# Mutating a nanobody against a DUF4625 protein

The target is a DUF4625 domain-containing protein from Bacteroidota, and the sequence shown may be a single domain of it. The site is a patch of strands and loops that mixes acidic residues, histidines and hydrophobic side chains.

Target sequence: MKSINKPILFVLSFMFILSSCQENAEPNLPSPTIDNLEIGLNNDEIGVIGEDFHLNADILAGELIEQVQIQINPIDEESYDAYWAFELTWEEYKGVRNTNVHKHFDIPEDAVEGVYDFLIIVTDQNGTITEEKRSITIYKEENLPTAP

Starting nanobody: QVQLVETGGGLVQPGGSLRLSCTASGFTFEYSYMNWVRQAPGKGLEWLSGIYSDAGDTYYADSVKGRFTISRDNAKNTLYLQMNSLQPDDTAVYFCAKGYSDPESLEEYLQATIWGQGTQVTVSS

The predicted pose of the binder on its target:
């Protein structure tokens, strides 16, 4: 199982930004691009607990891909029966310049219904990061809206 | 409750074709990872093909690649297997199965939790 399902309370002290580096000019490094982003079946942005979830994106690195990550995070303005968040990291694309990321995974059985931020995050080996944010709705099967 | 029902099996001559159907009920078929599996007489289970909720995302065992085509019609809750160029070695009971969506494991198709009762395909002159 490649899922990493943990509450992310992260007191991160950063420090990627190394003030000690003293270099005055930040290089204008090319960032990754994310195109043709499709989230959920037929881009419907719906996840069903315990069922298959589809993700498709075309990624062109600025230099070379370091990793691709997705996060599903609660939205502060929304209410949930319990806290839930989800994260998957794929390192199999490390060192690739141009790829299609086409992934399927089950929405974990412990997921909580609601509207969430869905992030896809591409980290480049040159240190740049590109992030796309969308909204998804997670349902229990019995609460999934049905077409007539 | 949850049910998978296969139809379309039968007797066919070598080189012939058959189309199997699997009708699903009791779960959200549209969002499921579905598979075809067969069991030849006296043999173990052999995974043949899988199809994700996105019907364009399909996988095949080498033994059937190019001859068999998996497809689905989510509006009808139905999974299909088009089998062409059938040979005697294709004789088996064919099952549809709901699988687990973890593509990193080659054993994912072996961990299916819901199975049909199967339909017999016999390839014989």
């Amino acid at each position: 199982m490649k899922s990493i399902n943990k509450p992310i309370l992260f007191v991160l002290s950063f420090m990627f930004i190394l003030s000690s580096c003293q270099e005055n000019a930040e290089p204008n490094l090319p960032s990754p691009t994310i195109d043709n982003l499709e989230i959920g079946l037929n881009n419907d942005e719906i996840g069903v607990i315990g069922e298959d979830f589809h993700l498709n994106a075309d990624i062109l690195a600025g230099e070379l891909i370091e990793q691709v990550q997705i996060q599903i995070n609660p939205i502060d303005e929304e209410s949930y029966d319990a806290y839930w968040a989800f994260e998957l990291t794929w390192e199999e694309y490390k060192g690739v310049r141009n790829t299609n990321v086409h992934k399927h995974f089950d929405i974990p059985e412990d997921a909580v219904e609601g509207v969430y931020d869905f992030l896809i995050i591409v980290t480049d080996q040159n240190g740049t990061i590109t992030e796309e944010k969308r909204s998804i709705t997670i349902y229990k099967e019995e609460n999934l809206p049905t077409a007539p | 409750q949850v049910q998978l029902v296969e139809t379309g099996g039968g007797l066919v001559q070598p080189g012939g074709s058959l189309r199997l159907s699997c009708t699903a009920s009791g779960f959200t078929f549209e969002y499921s990872y579905m598979n075809w599996v067969r069991q030849a007489p006296g043999k173990g289970l052999e995974w043949l093909s899988g199809i994700y909720s996105d019907a364009g995302d399909t996988y095949y065992a080498d033994s059937v690649k190019g001859r068999f085509t998996i497809s689905r019609d989510n509006a009808k809750n139905t999974l299909y297997l088009q089998m062409n160029s059938l040979q005697p070695d294709d004789t088996a009971v064919y099952f549809c199965a709901k699988g687990y969506s973890d593509p990193e494991s080659l054993e994912e198709y072996l961990q299916a939790t819901i199975w049909g009762q199967g339909t017999q395909v016999t390839v014989s002159s």

All structures and binding effects here are computed, not measured. Numbering runs sequentially along each chain and follows no antibody scheme.

The starting binder uses all three complementarity-determining loops (CDRs). In CDR1, Y31 nestles against target L41, I46, V48, E51 and L144. CDR2 meets target D52, H54, H102 and H104, while in CDR3, K98 forms a salt bridge with target E51. Each step mutates the parent, meaning the best design so far.

## Step 1: Y to H at position 52, D to T at position 57

These CDR2 mutations are expected to reduce affinity greatly. In the parent, binder Y52 rests against target H104, and binder D57 hydrogen-bonds to target H102 and H104. The variant has no reliable pose to show which change matters, and it is dropped.

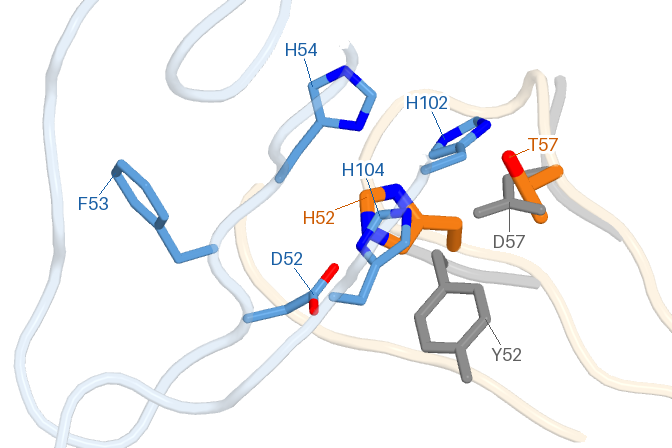
Binder Y to H at position 52 and D to T at position 57 are overlaid on the parent's pose near target D52, H102 and H104, with old side chains gray, new ones orange and target residues blue. Each close-up shows one of several predicted models, with close polar atoms joined by dashes; a bond that most other predictions lack is treated as absent in the text.

## Step 2: D to E at position 54, D to T at position 57

This pair is also expected to reduce affinity sharply. Binder D54 originally lies against target H54, but the new contacts cannot be modelled with confidence. Both steps so far remove binder D57, suggesting that its carboxylate suits the target histidines better than threonine's hydroxyl.

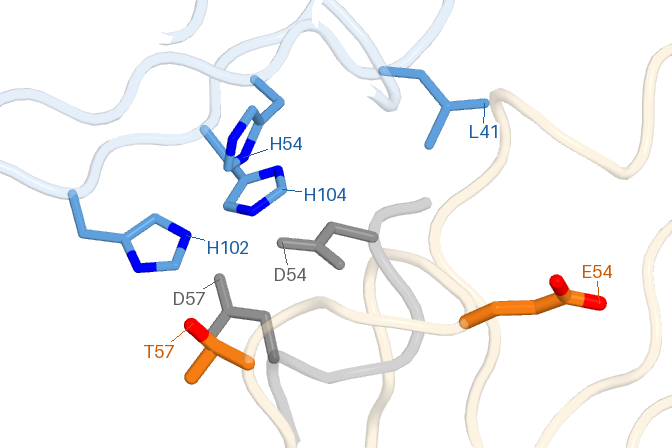
Binder D to E at position 54 and D to T at position 57 are overlaid near target H54, H102 and H104.

## Step 3: Y to Q at position 52, S to N at position 101

A large reduction in affinity is expected. The binder loses the ring beside target H104 and the CDR3 serine that hydrogen-bonds to target D52 and D106. No dependable pose emerges to separate these effects, and the parent stays.

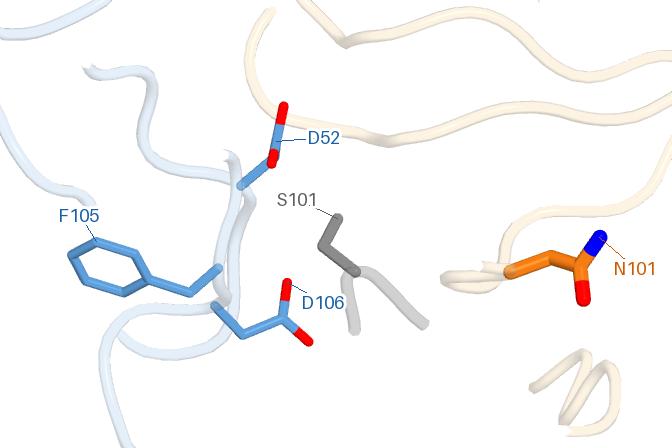
Binder S to N at position 101 is overlaid near target D52, F105 and D106.

## Step 4: Y to H at position 52, P to A at position 103

Affinity is expected to stay about the same, so neither mutation is kept. Binder H52 still touches target H104 and adds a hydrogen bond to target D52. Binder P103 only grazes target H104, and alanine makes no lasting contact. Since histidine is tolerated here, losing binder D57 becomes the likelier explanation for step 1.

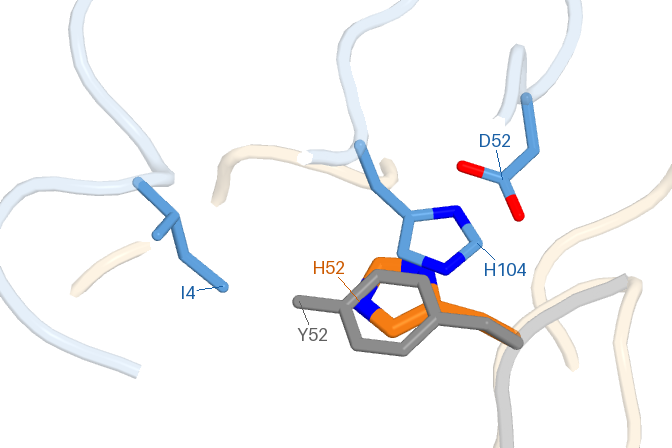
Binder Y to H at position 52 appears with target D52 and H104.

## Step 5: Y to V at position 52, Y to R at position 100

These mutations are expected to leave affinity essentially unchanged, and the parent stands. Valine preserves the contact with target H104, while arginine, like tyrosine, merely brushes target D106. Hydrogen bonding to target H104 shifts from binder D57 to binder D54. Position 52 apparently does not require a ring.

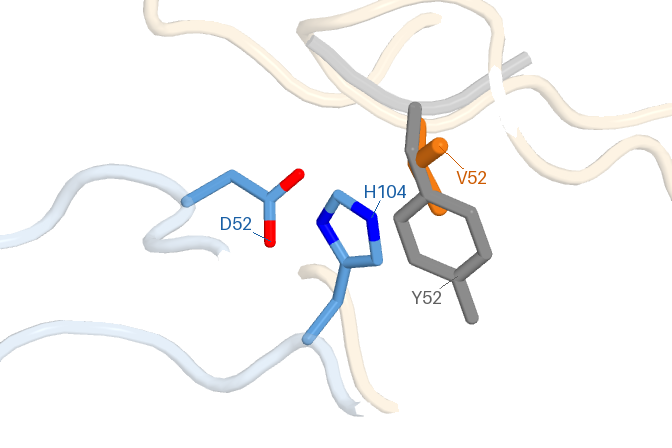
Binder Y to V at position 52 is shown beside target D52 and H104.

## Step 6: T to A at position 28, Y to H at position 52

Together these are expected to enhance affinity, and both enter the parent. In CDR1, binder A28 keeps threonine's packing and backbone hydrogen bond with target E141, so the hydroxyl seems dispensable. Binder H52 again bonds to target D52, and binder D54 gains a hydrogen bond to target H54. The same histidine brings no net gain in step 4, so the credit stays with the pair.

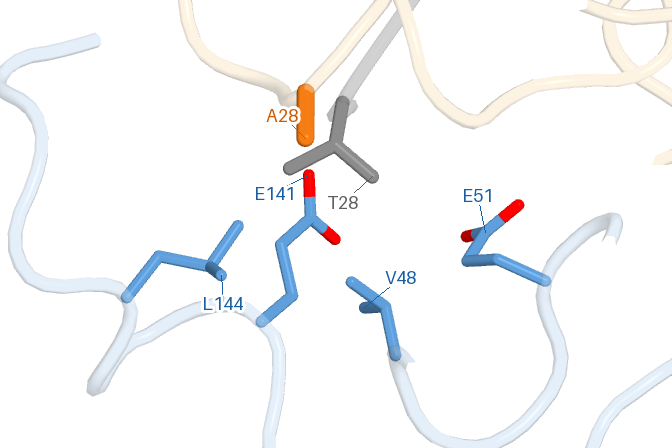
Binder T to A at position 28 appears with target E141 and L144.

## Step 7: S to L at position 53, Y to H at position 100

This variant is expected to reduce affinity severely and is discarded. Binder S53 hydrogen-bonds to target D52 through both side chain and backbone, whereas binder Y100 is peripheral. Leucine's side chain cannot hydrogen-bond, a plausible cost, but there is no trustworthy pose to confirm it.

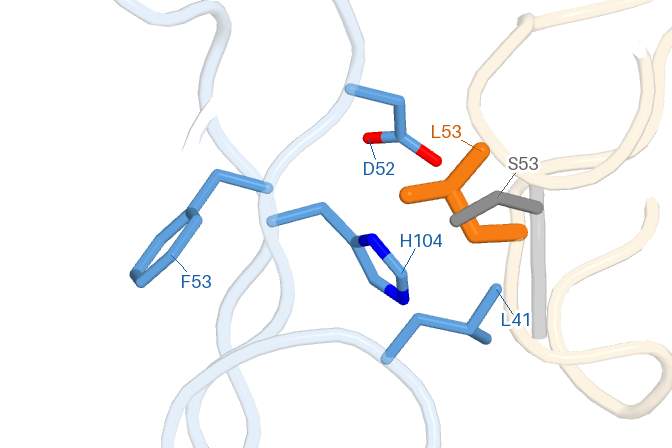
Binder S to L at position 53 is overlaid near target L41, D52 and F53.

## Step 8: A to G at position 55, D to S at position 57

The expected effect is much reduced affinity, with no reliable pose. Binder A55 has no stable target contact, but binder D57 bonds to target H102 and H104. Serine may be too short to replace it and lacks its charge, while glycine could also loosen CDR2. Neither is retained.

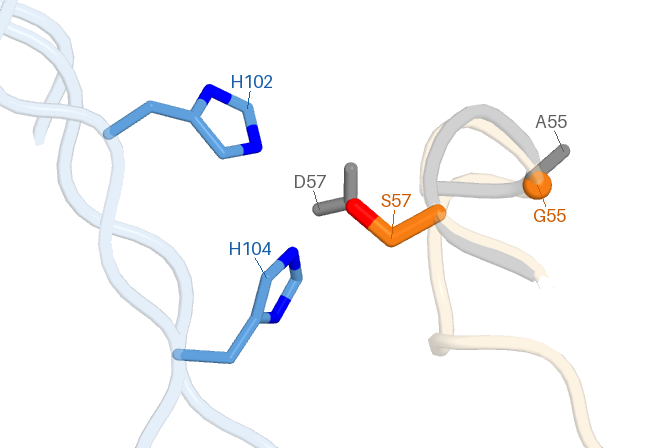
Binder A to G at position 55 and D to S at position 57 are overlaid near target H102 and H104.

## Step 9: Y to R at position 100, S to D at position 101

These CDR3 mutations are expected to reduce affinity greatly, leaving the parent in place. The variant cannot be positioned confidently, but binder S101 normally sits against target D52 and D106, which would probably repel another carboxylate. Arginine's tolerance in step 5 also points to the aspartate.

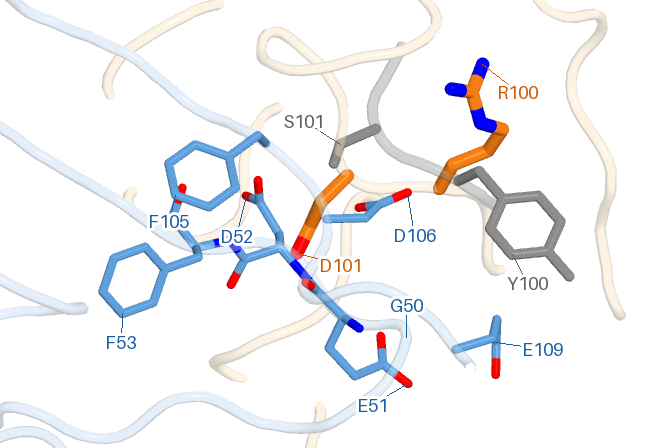
Binder Y to R at position 100 and S to D at position 101 are overlaid near target D52, D106 and E109.

## Step 10: E to R at position 30, S to Q at position 53

This pair is expected to enhance affinity and is carried forward. Binder R30 keeps the contact with target L41 and reaches target A147. Where serine engages only target D52, binder Q53 hydrogen-bonds to the backbone of target L41, D52 and H54 and lies against target F53.

Glutamine offers reach with a polar tip, which leucine lacks, and arginine may suit the acidic target better than glutamate. Either could contribute. Meanwhile, binder D57 loses its bond to target H102 and settles against target H104.

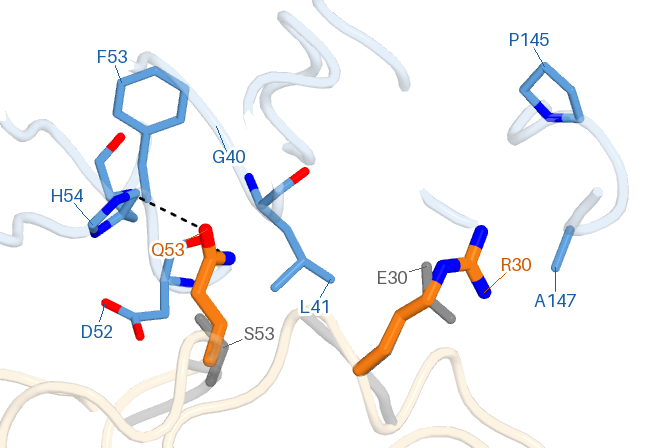
Binder E to R at position 30 and S to Q at position 53 appear with target L41, D52, F53, H54 and A147.

## Step 11: D to N at position 54, D to F at position 57

A steep reduction in affinity is expected, and the parent is kept. There, binder D54 hydrogen-bonds to target H54, H102 and H104, with binder D57 alongside. The variant's pose is uncertain, but removing both carboxylates and adding a bulky ring probably suits these histidines poorly.

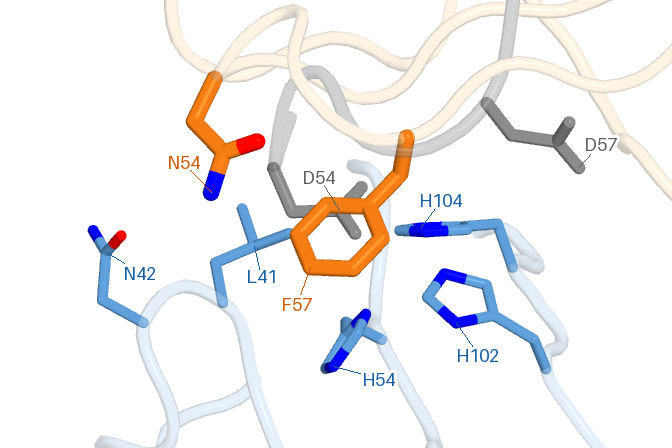
Binder D to N at position 54 and D to F at position 57 are shown with target H54, H102 and H104.

## Step 12: H to Y at position 52, D to V at position 54

This combination is expected to reduce affinity sharply and is set aside, with no convincing pose. Restoring tyrosine may forfeit a hydrogen bond to target D52, although the starting design accommodates it. Valine is the stronger suspect, since it cannot reproduce aspartate's bonds to the target histidines.

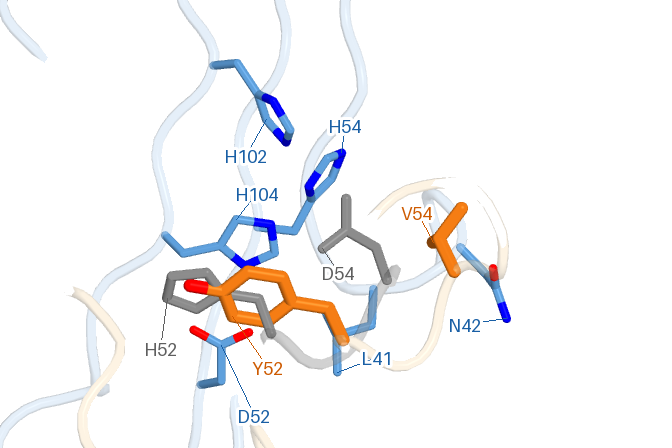
Binder H to Y at position 52 and D to V at position 54 appear with target D52, H54, H102 and H104.

## Step 13: D to E at position 54, Y to R at position 100

Enhanced affinity is expected, making this the new parent. Binder E54 gives up aspartate's histidine hydrogen bonds, lies against target L41 and H54, and bonds to the backbone of target N42. Binder D57 regains its bond to target H102, while binder R100 only skims target D106.

The longer acid may let binder positions 54 and 57 take separate partners, though arginine's charge could also help. Glutamate fares very differently in step 2, where the parent differs and binder D57 is replaced.

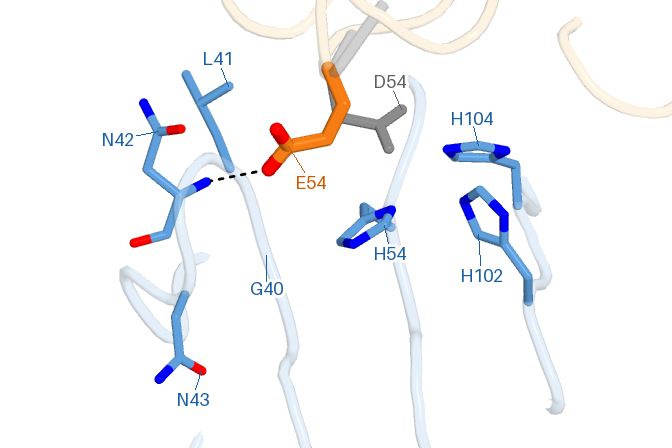
Binder D to E at position 54 is shown among target L41, N42 and H54.

## Step 14: D to T at position 57, P to G at position 103

These mutations are expected to reduce affinity and are not kept. Binder T57 touches target H102 but lacks aspartate's hydrogen bonds, and binder E54 loses its bond to target N42. Binder position 103 has no stable contact either way, although glycine could alter the loop's flexibility.

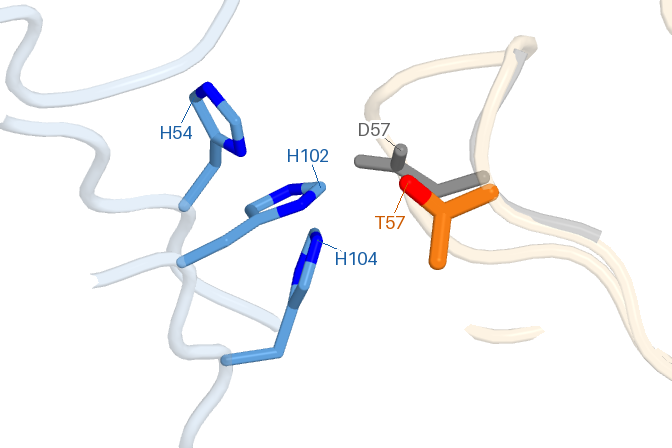
Binder D to T at position 57 appears beside target H54, H102 and H104.

## Step 15: F to V at position 27, S to Y at position 101

Little change in affinity is expected, so the parent remains. Binder V27 loses the backbone hydrogen bond to target E141, and binder Y101 gives up serine's bonds to target D52 and D106. Binder S32 gains a bond to target E51, but the contacts do not fully explain why the losses cost so little.

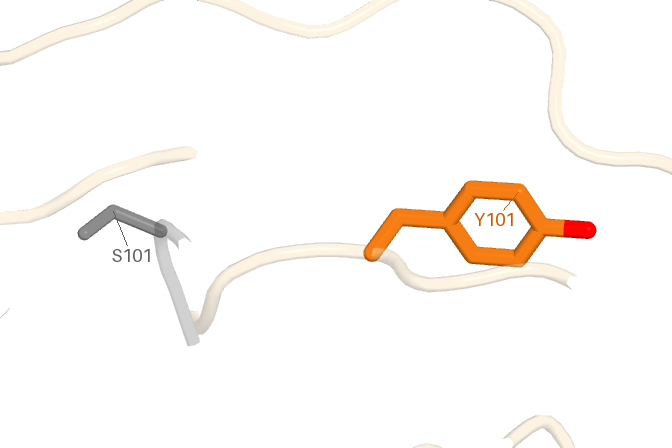
Binder S to Y at position 101 is shown with the parent laid onto the variant's pose.

## Step 16: D to T at position 57, L to E at position 106

The pair is expected to reduce affinity greatly and is dropped. Binder T57 scarcely reaches target H102 and H104, while binder Q53 and E54 lose their bonds to the backbone of target L41 and N42, respectively. Binder position 106 makes no lasting contact before or after, though extra negative charge may be unfavorable near an acidic target.

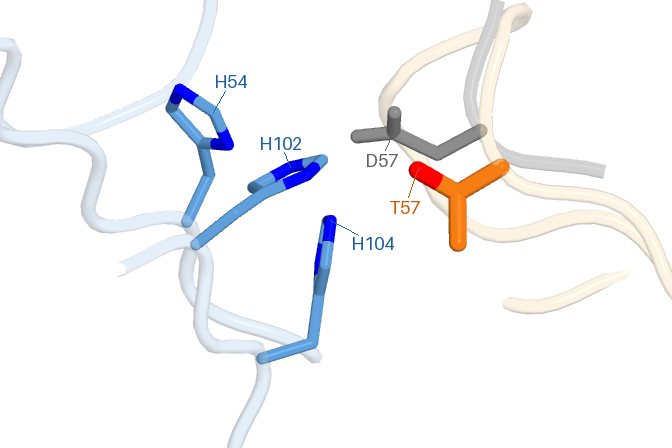
Binder D to T at position 57 is drawn with target H54, H102 and H104.

## Step 17: G to T at position 56, T to L at position 113

Affinity is expected to hold roughly level, and neither mutation is adopted. These CDR2 and CDR3 positions make no persistent target contact in either design, which probably explains their tolerance.

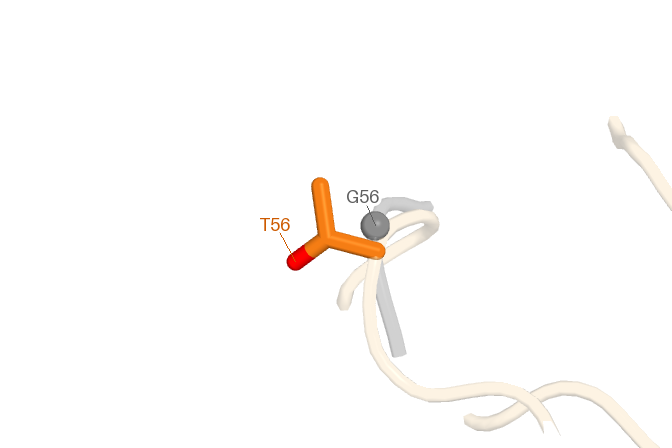
Binder G to T at position 56 is shown with no target residue close enough to draw.

## Step 18: E to H at position 54, D to M at position 57

This change is expected to reduce affinity severely, so the parent stands. It removes the carboxylates that bond to the backbone of target N42 and to target H102 and H104. No reliable pose results, but the outcome echoes step 11, which also removes both acids.

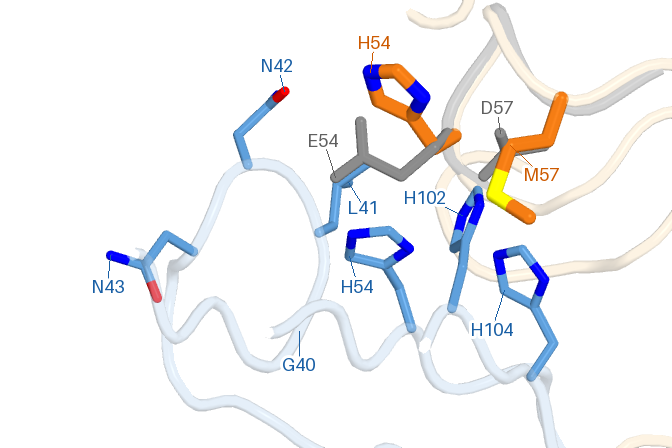
Binder E to H at position 54 and D to M at position 57 are overlaid near target N42, H54, H102 and H104.

## The resulting design

The best design comes from step 13. It carries T to A at position 28, E to R at position 30, Y to H at position 52, S to Q at position 53, D to E at position 54 and Y to R at position 100. Together these are expected to enhance affinity greatly over the start, with moderate confidence in the modelled interface.

Final nanobody: QVQLVETGGGLVQPGGSLRLSCTASGFAFRYSYMNWVRQAPGKGLEWLSGIHQEAGDTYYADSVKGRFTISRDNAKNTLYLQMNSLQPDDTAVYFCAKGRSDPESLEEYLQATIWGQGTQVTVSS

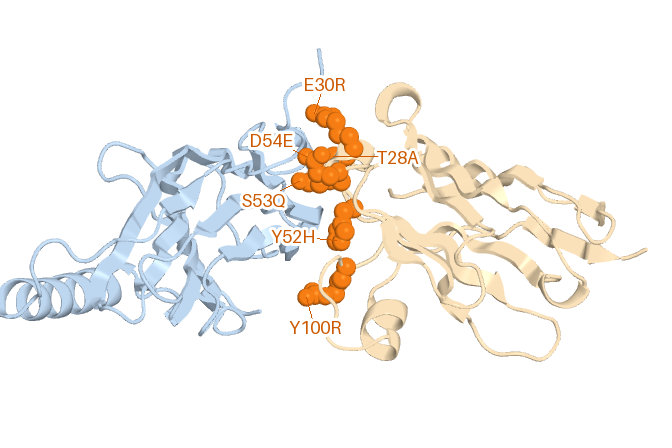
The whole complex shows the target in pale blue and the binder in pale orange, with side chains that differ from the start as orange spheres.

## What this target wants from a binder

The predictions favor an interface carried mainly by CDR1 and CDR2. Binder Y31 covers the hydrophobic patch and binder K98 pairs with target E51, although neither is tested by mutation. Alanine suffices at binder position 28, where the backbone bonds to target E141, and arginine fits at position 30.

In CDR2, the favored side chains are histidine at position 52 for target D52 and H104, glutamine at 53 to reach the target backbone, and an acid at 54, with glutamate in the best design. The most consistent preference is aspartate at binder position 57, facing target H102 and H104. Every variant replacing it is expected to reduce affinity, though each carries a second mutation.

The predictions disfavor removing the CDR2 acids and, more tentatively, leucine at binder position 53, valine at 54 or aspartate at 101. Binder positions 56, 100 and 113 make little or no target contact and appear more forgiving.